The target was an ASCH domain-containing protein from Mesangiospermae.

Target sequence: MHQPWASLLVHGIKRVEGRSWPSPITGRLWIHAASKVPDPDTIKAMEDFYREIYALNGITQIEFPDHYPVSRLLGCVEVVGCVRSQELVCWEDVPESVRLEGLTDFCWLCENPQKLVVPFEMRGYQGVYNLERRIYDGAVRGLSPIQGPLPVKFPLPDPRDPFSLKPGSLTFGSSKSAVQKNPKCYSSNSRGSSCSYSVFKERP

Starting nanobody, numbered sequentially along the chain: EVQLVESGGGLVQPGRSLTLSCAASGFTISDRPMGWYRQAPGKQRELVAAIVWGATKYADSVKGRFTISRDNAKNSIYLQMNSLRPEDTALYYCAAEDDDGLDEYWGQGTQVTVSS

Modelled complex:
């Protein structure tokens, strides 16, 4: 994962990982920062983006990371499910700031960020991380829980099934309170309101 | 230079089959997340099928009719499309994650038209 997103995720500021594909896993996801040094303008843009969306939930002070390390294992998050951006923007049970993080087709829902007390250098592999057992055991002991500015717990559609958060699980009638779906729920207006995942990219 | 080149599109009658191919060059596909998207005129682009770290995923509208596969020896992925319907008419794109999984490489697309 590239910086600044890798550090934002393990610090609990970023709570949704946007991908072009559904999540293949549920459970612990180790976060490795790629070797590409982040552009300072990109860091500023992403920090400003999170300031704006958190302000919608009344949060005006965010402690961003002091630095964005590269080529290091940073920590982990728990992937609790995956939904489409269209489902996320309509999900009344989660904060508005979280709903605005859903900018791509598939939203990987992340909880329980943990940061390694001492990030350590390691090579990243394409799409696959296999930690040797000793490294895994040592890394787990080196984790420190992080509480972001607004921690989120994503409710399961079926509390008895930890895998019930799938693409399509929240569309129409996934909640007993949804007597009538709001068809204007964030798909009708163009950019900057309830629009789908790519709208914010239209504004330079 | 990284390239994804789609082929196998065309005009077919409802109920028939097509196989789409996507040949990758400039990188090895191996365990890389890859898949097929489609976009019909006036509609949003949608995921059709994907291989993500060894798991296959399908859109509900195509599940049971379409099959994605990977051939590492040919550095290619395929989409077998059976029981085609008029609503499957779209421009079909091949996509692959880049080396760090943040951006995607995209092909130019191949047109599939299902018409009686």

Every structure and every effect on binding described here was computed rather than measured.

## Trial 1: positions 52 and 101

With p.Val52Leu in CDR2 and p.Gly101His in CDR3, the nanobody ranked worse than the starting design, which remained the running best. Val52 had rested against target Trp21 and Pro24, while Gly101 had only grazed target Arg19. The variant could not be placed reliably on the target, and neither change could be blamed alone.

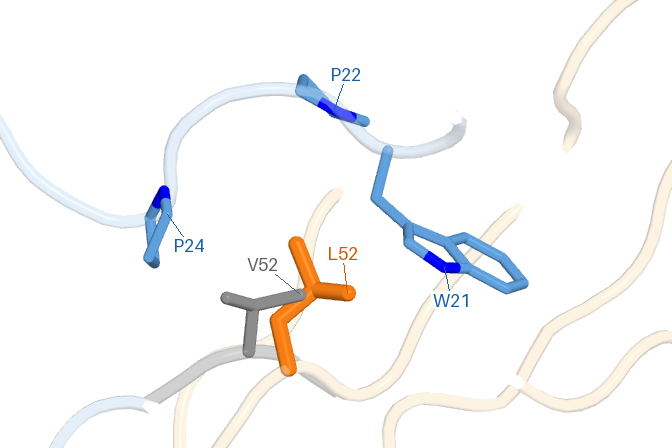
The p.Val52Leu change beside target Trp21, Pro22 and Pro24, with the old side chain in gray, the new one in orange and target residues in blue. Throughout, dashed lines are the polar contacts of just the one model drawn; only those that persist from model to model count as bonds in the text.

## Trial 2: positions 53 and 95

Pairing p.Trp53Gln in CDR2 with p.Ala95Trp in CDR3 ranked worse. Trp53 had lain against target Pro24, Trp108 and Gly127, and Ala95 had just reached target Trp21. No dependable pose emerged; removing one broad ring and inserting another where space may have been tight were both plausible costs.

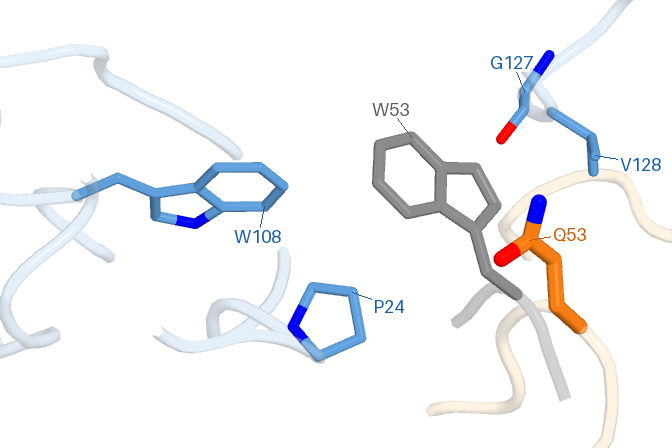
The p.Trp53Gln change, overlaid on the earlier pose, with target Pro24, Trp108 and Gly127.

## Trial 3: position 100

The CDR3 change p.Asp100Thr ranked about the same and was not kept. Asp100 had both touched and hydrogen-bonded to target His2, whereas threonine held it through a backbone hydrogen bond. The pose shifted, with gains such as binder Val52 meeting target Trp108 perhaps offsetting losses such as the hydrogen bond from binder Glu97 to target Trp21.

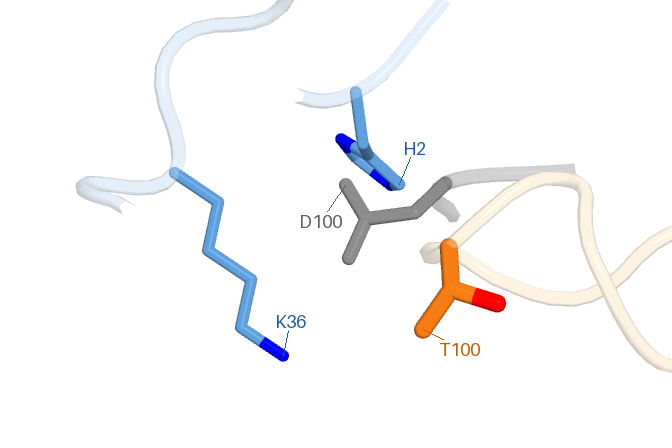
The p.Asp100Thr change near target His2 and Lys36, with the old binder overlaid on the new pose.

## Trial 4: positions 50 and 52

Together, the CDR2 changes p.Ala50Phe and p.Val52Ile ranked worse. Both original side chains had touched target Trp21, and both replacements were larger. Crowding around that ring was a reasonable inference, although there was no trustworthy pose to confirm it.

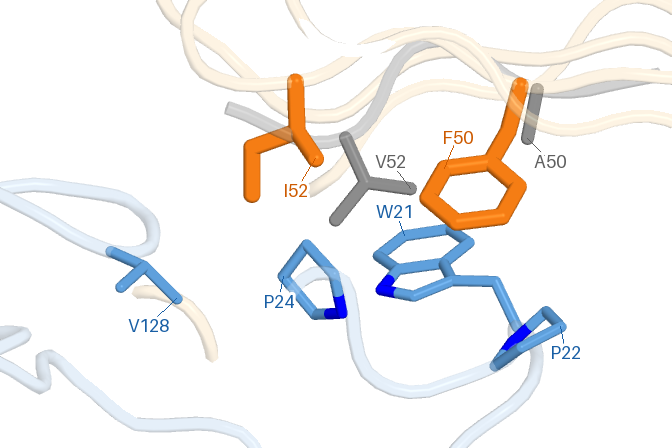
The p.Ala50Phe and p.Val52Ile changes with target Trp21, Pro22 and Pro24.

## Trial 5: positions 33 and 52

A variant carrying p.Pro33Ala in CDR1 and p.Val52Leu ranked worse. Pro33, like Val52, had leaned on target Trp21. Losing proline's rigid ring or lengthening the valine may have spoiled that fit, but the new contacts were uncertain.

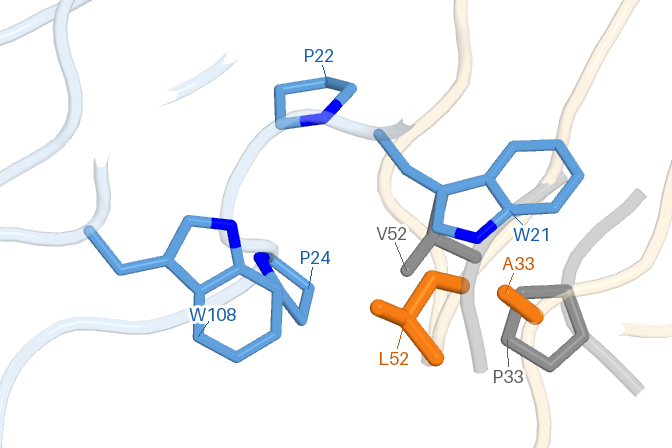
The p.Pro33Ala and p.Val52Leu changes with target Trp21, Pro22, Pro24 and Trp108.

## Trial 6: positions 32 and 53

Combining p.Arg32Asn in CDR1 with p.Trp53Glu ranked worse. Arg32 had merely brushed target Gln126, whereas Trp53 had covered a largely nonpolar patch. A carboxylate would probably suit that patch poorly, though the changes were not separated and the pose was unresolved.

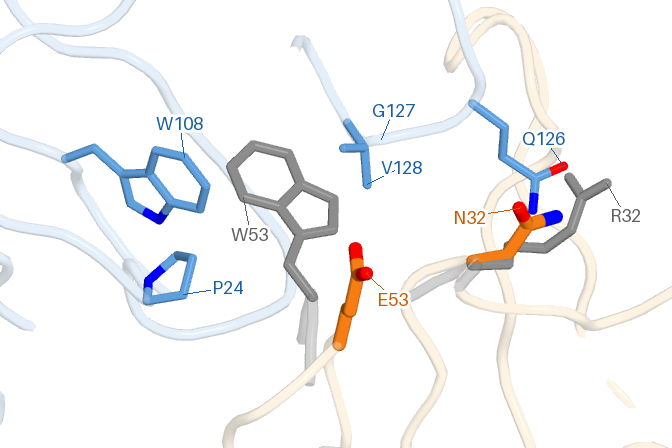
The p.Arg32Asn and p.Trp53Glu changes, overlaid on the earlier pose, with target Pro24, Trp108 and Gln126.

## Trial 7: positions 29 and 55

After p.Ile29Tyr in CDR1 and p.Ala55Arg in CDR2, the design ranked worse. Ile29 had made no lasting target contact, and Ala55 had touched target Pro24. Without a reliable pose, a disturbed CDR1 could not be distinguished from an ill-placed charge beside the proline.

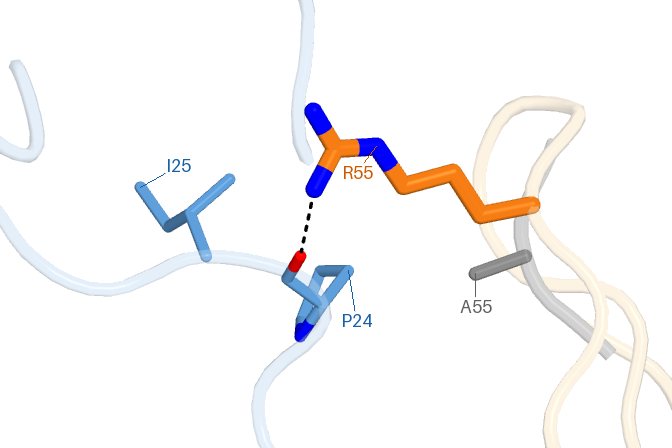
The p.Ala55Arg change beside target Pro24 and Ile25.

## Trial 8: position 53

On its own, p.Trp53Asn ranked worse, leaving the starting design as the running best. The variant had no convincing pose. A small polar amide presumably could not replace the broad indole surface that had met target Pro24, Trp108 and Gly127.

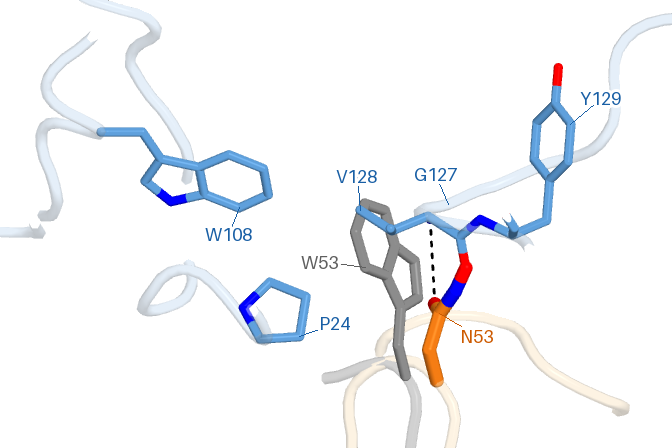
The p.Trp53Asn change with target Pro24, Trp108 and Gly127.

## Trial 9: position 57

The CDR2 change p.Lys57Phe ranked far better and entered the running best. Lysine had touched target Pro22; phenylalanine lay against both Pro22 and Pro24, and the shifted pose settled binder Ala95 against target Trp21. Aromatic faces pack well on proline rings, which probably explained much of the gain.

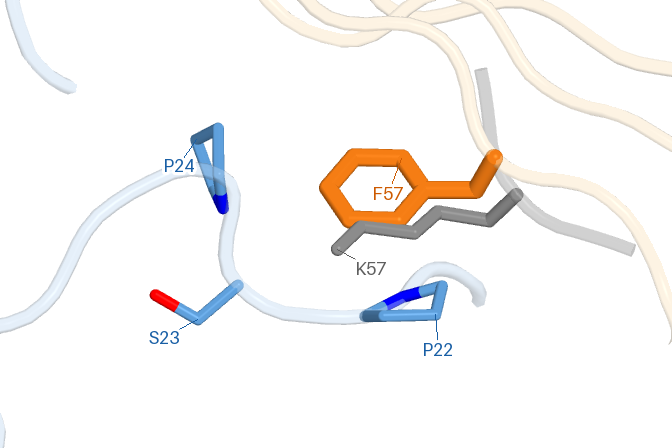
The p.Lys57Phe change beside target Pro22, Ser23 and Pro24.

## Trial 10: position 52

Made alone, p.Val52Phe ranked far worse than the new running best. Valine had fitted against target Trp21 and Pro24, but with phenylalanine no credible pose was found. This suggested a space too small for a larger side chain, consistent with the earlier leucine and isoleucine variants.

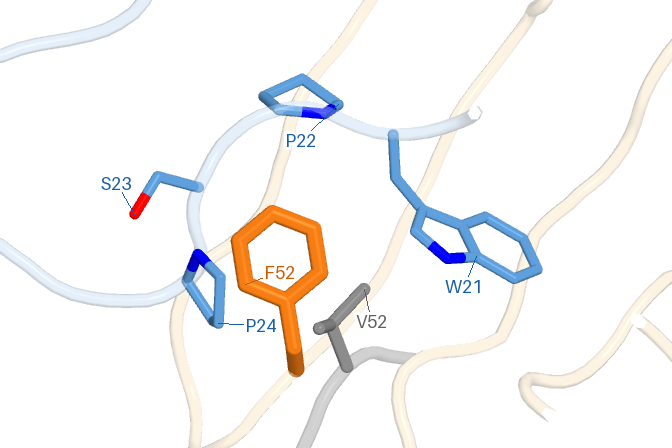
The p.Val52Phe change with target Trp21, Pro22 and Pro24.

## Trial 11: position 102

With p.Leu102Phe in CDR3, the design ranked better, and the change was carried forward. Phenylalanine preserved leucine's contacts with target His2 and Trp5 and also reached target Arg203. Its wider, flat surface may have suited these aromatic and cationic neighbours.

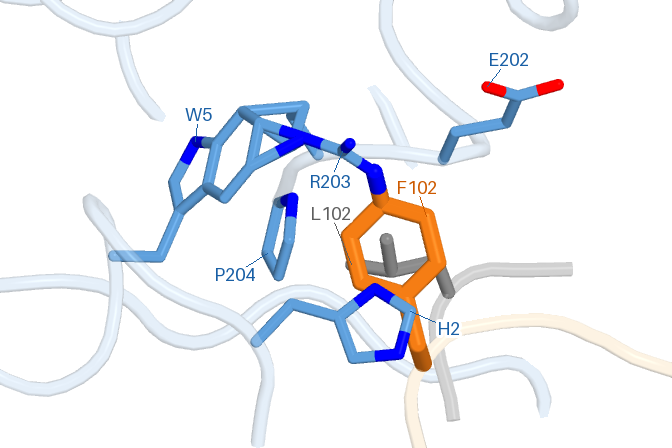
The p.Leu102Phe change among target His2, Trp5 and Arg203.

## Trial 12: position 32

The p.Arg32His variant ranked roughly level with the running best and was set aside. Arginine's glancing contact with target Gln126 disappeared, and in the shifted pose binder Glu104 stopped packing against target Ser20 and Trp21. These contacts apparently contributed little.

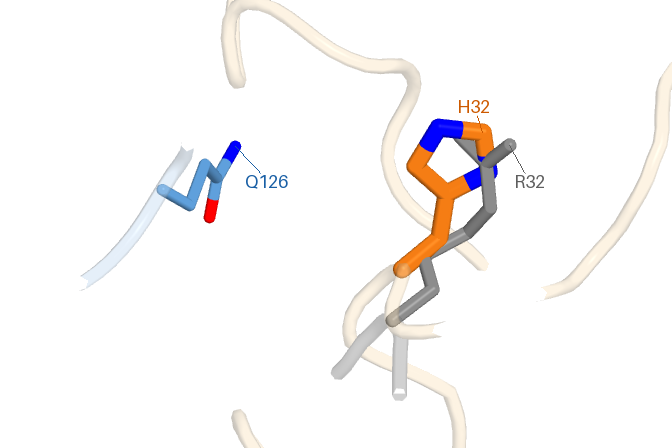
The p.Arg32His change near target Gln126.

## Trial 13: positions 52 and 53

Introduced together, p.Val52Leu and p.Trp53Asn ranked far worse. Leu52 kept target Trp21 but exchanged Pro24 for Pro22. Asn53 hydrogen-bonded to the backbone of target Val128, in place of tryptophan's packing against Pro24, Leu29 and Trp108. As the pose moved, binder Phe57 also left target Pro24, so the new bond seemed poor compensation for the lost nonpolar contact.

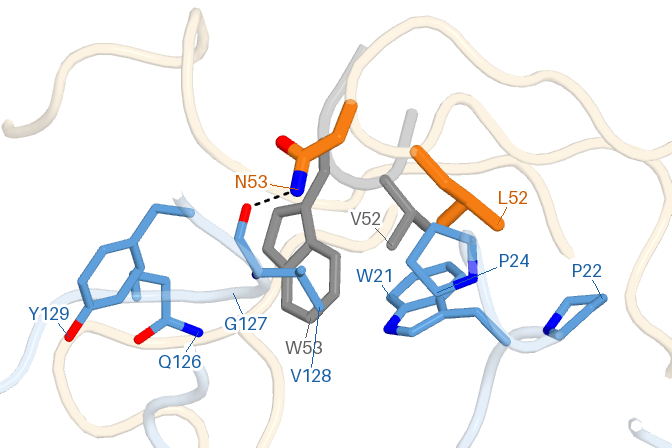
The p.Val52Leu and p.Trp53Asn changes with target Trp21, Pro22, Pro24 and Val128.

## Trial 14: position 33

The single change p.Pro33Val ranked worse. Valine touched target Trp21 as proline had, so the contacts did not explain the result. Proline's restraint of the CDR1 backbone may have mattered.

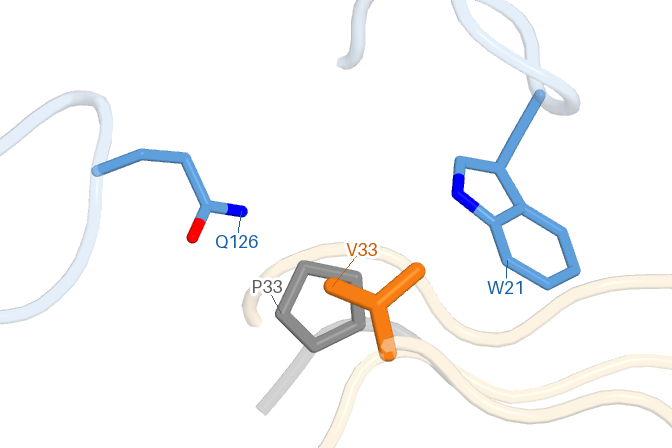
The p.Pro33Val change with target Trp21 and Gln126.

## Trial 15: positions 53 and 57

A design bearing p.Trp53Gly and p.Phe57Tyr ranked worse. Glycine, lacking a side chain, gave up target Pro24, Leu29 and Trp108. In the shifted pose, Tyr57 retained target Pro22 but met Phe106 instead of Pro24. Uncovering the Pro24 patch was a likely cost, though each change's share was unknown.

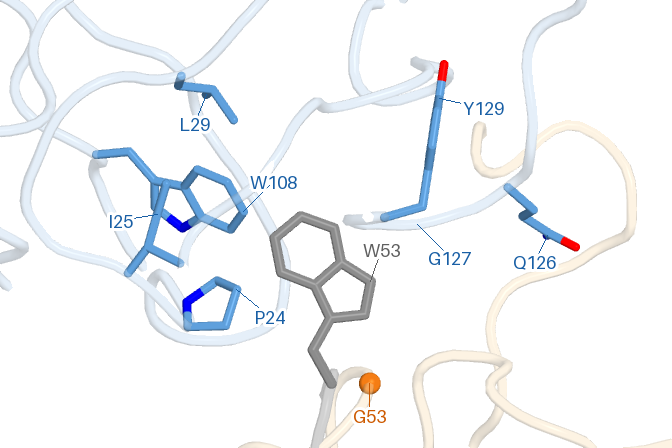
The p.Trp53Gly change with target Pro24, Leu29 and Trp108.

## Trial 16: positions 55 and 99

The pair p.Ala55Ile in CDR2 and p.Asp99Gly in CDR3 ranked better, and both joined the running best. Ile55 kept alanine's contact with target Pro24 and extended to Lys201, while Gly99 lost aspartate's faint contact with target Gln126.

The pose shifted, adding backbone hydrogen bonds between binder Leu47 and target Tyr197 and between binder Gly54 and target Glu202, while binder Asp100 and Phe102 let go of target His2. Greater nonpolar reach at 55, a more flexible CDR3, or both could have helped.

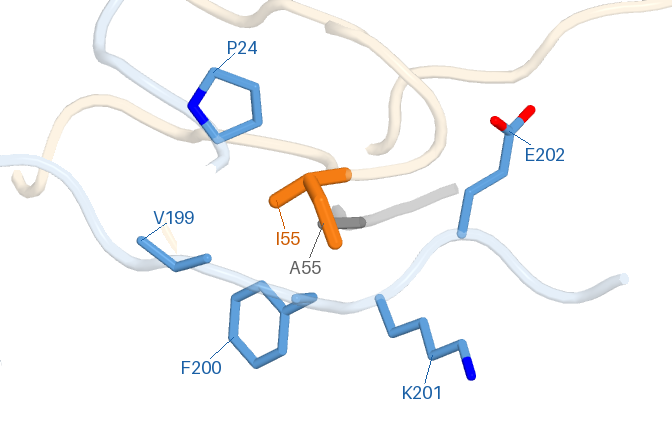
The p.Ala55Ile change with target Pro24, Lys201 and Glu202.

## Trial 17: positions 53 and 102

With p.Trp53Tyr and p.Phe102Tyr, the nanobody ranked far worse. Trp53 had spanned target Pro24, Leu29, Trp108, Gly127 and Val128; tyrosine touched Gln126 and Gly127 and hydrogen-bonded to Arg19. Position 102 moved from target Met1 and Arg19 to His2 and Trp5, and backbone hydrogen bonds to target Met1 and Ser196 were lost elsewhere. Tyrosine's smaller, more polar ring may have been inadequate at 53, but that change was not isolated.

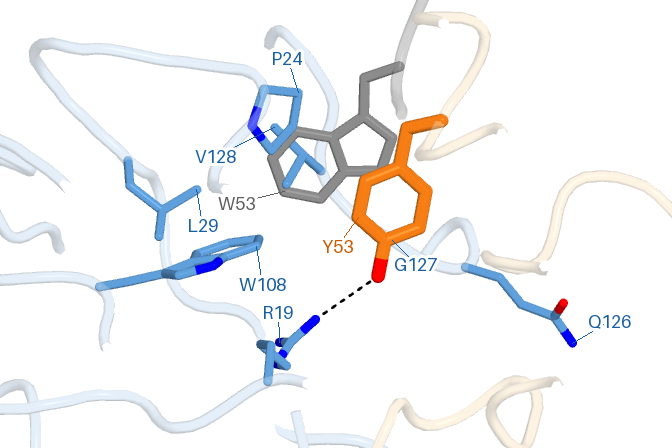
The p.Trp53Tyr change with target Arg19, Pro24, Trp108, Gln126 and Gly127.

## Trial 18: positions 57 and 99

The combination of p.Phe57Asn and p.Gly99Asn ranked far worse. Phe57 had covered target Pro22, Pro24 and Val199, of which asparagine kept only Pro22, while Asn99 scarcely reached target Gln126. Binder Leu47 also parted from target Tyr197 as the pose shifted. Loss of the ring was the likelier cause given trial 9, although position 99 may have contributed.

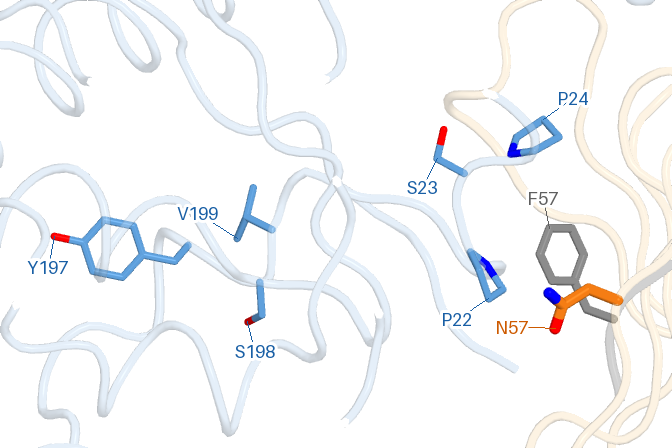
The p.Phe57Asn change with target Pro22, Pro24, Tyr197 and Val199.

## What the predictions favored

The best design overall carried p.Ala55Ile, p.Lys57Phe, p.Asp99Gly and p.Leu102Phe. It ranked far better than the start, and its interface was predicted with confidence.

Final sequence: EVQLVESGGGLVQPGRSLTLSCAASGFTISDRPMGWYRQAPGKQRELVAAIVWGITFYADSVKGRFTISRDNAKNSIYLQMNSLRPEDTALYYCAAEDGDGFDEYWGQGTQVTVSS

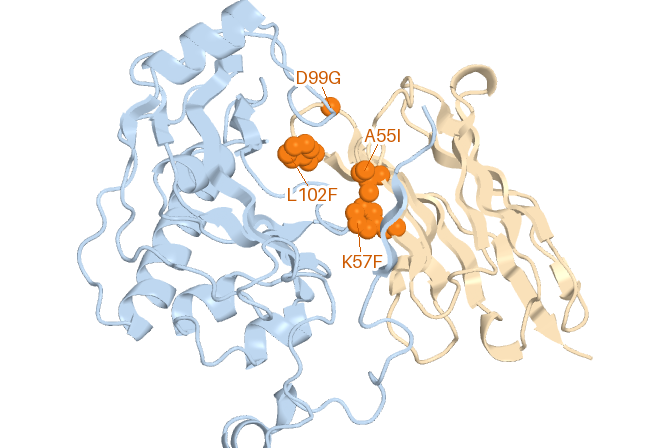
The whole final complex, with the target in pale blue, the binder in pale orange and side chains that differ from the start as orange spheres.

The predictions favored close nonpolar packing over target Trp21, Pro22 and Pro24, supplied chiefly by CDR2. The preferred binder residues were phenylalanine at 57 against the prolines, tryptophan at 53 reaching target Leu29 and Trp108, and compact Pro33 and Val52 around target Trp21. Phenylalanine was preferred to leucine at 102, while Ile55 and Gly99 were supported only as a pair.

Polar contacts surrounded this core in the final model. Binder Tyr37 hydrogen-bonded to target Ser20 and Asp105, and binder Glu97 and Arg70 formed salt bridges with target Arg19 and Glu202, respectively. The backbone at binder positions 54, 56, 58 and 60 paired with the target stretch from Ser196 to Glu202. None of these binder residues was varied, so their importance was inferred from the structure alone.

The predictions disfavored extra bulk at 52, a small polar residue at 53 and replacement of Pro33. Evidence against large rings at 50 and 95, or tyrosine at 53, 57 and 102, came only from paired changes. New hydrogen bonds from position 53 did not rescue variants that had lost its nonpolar packing.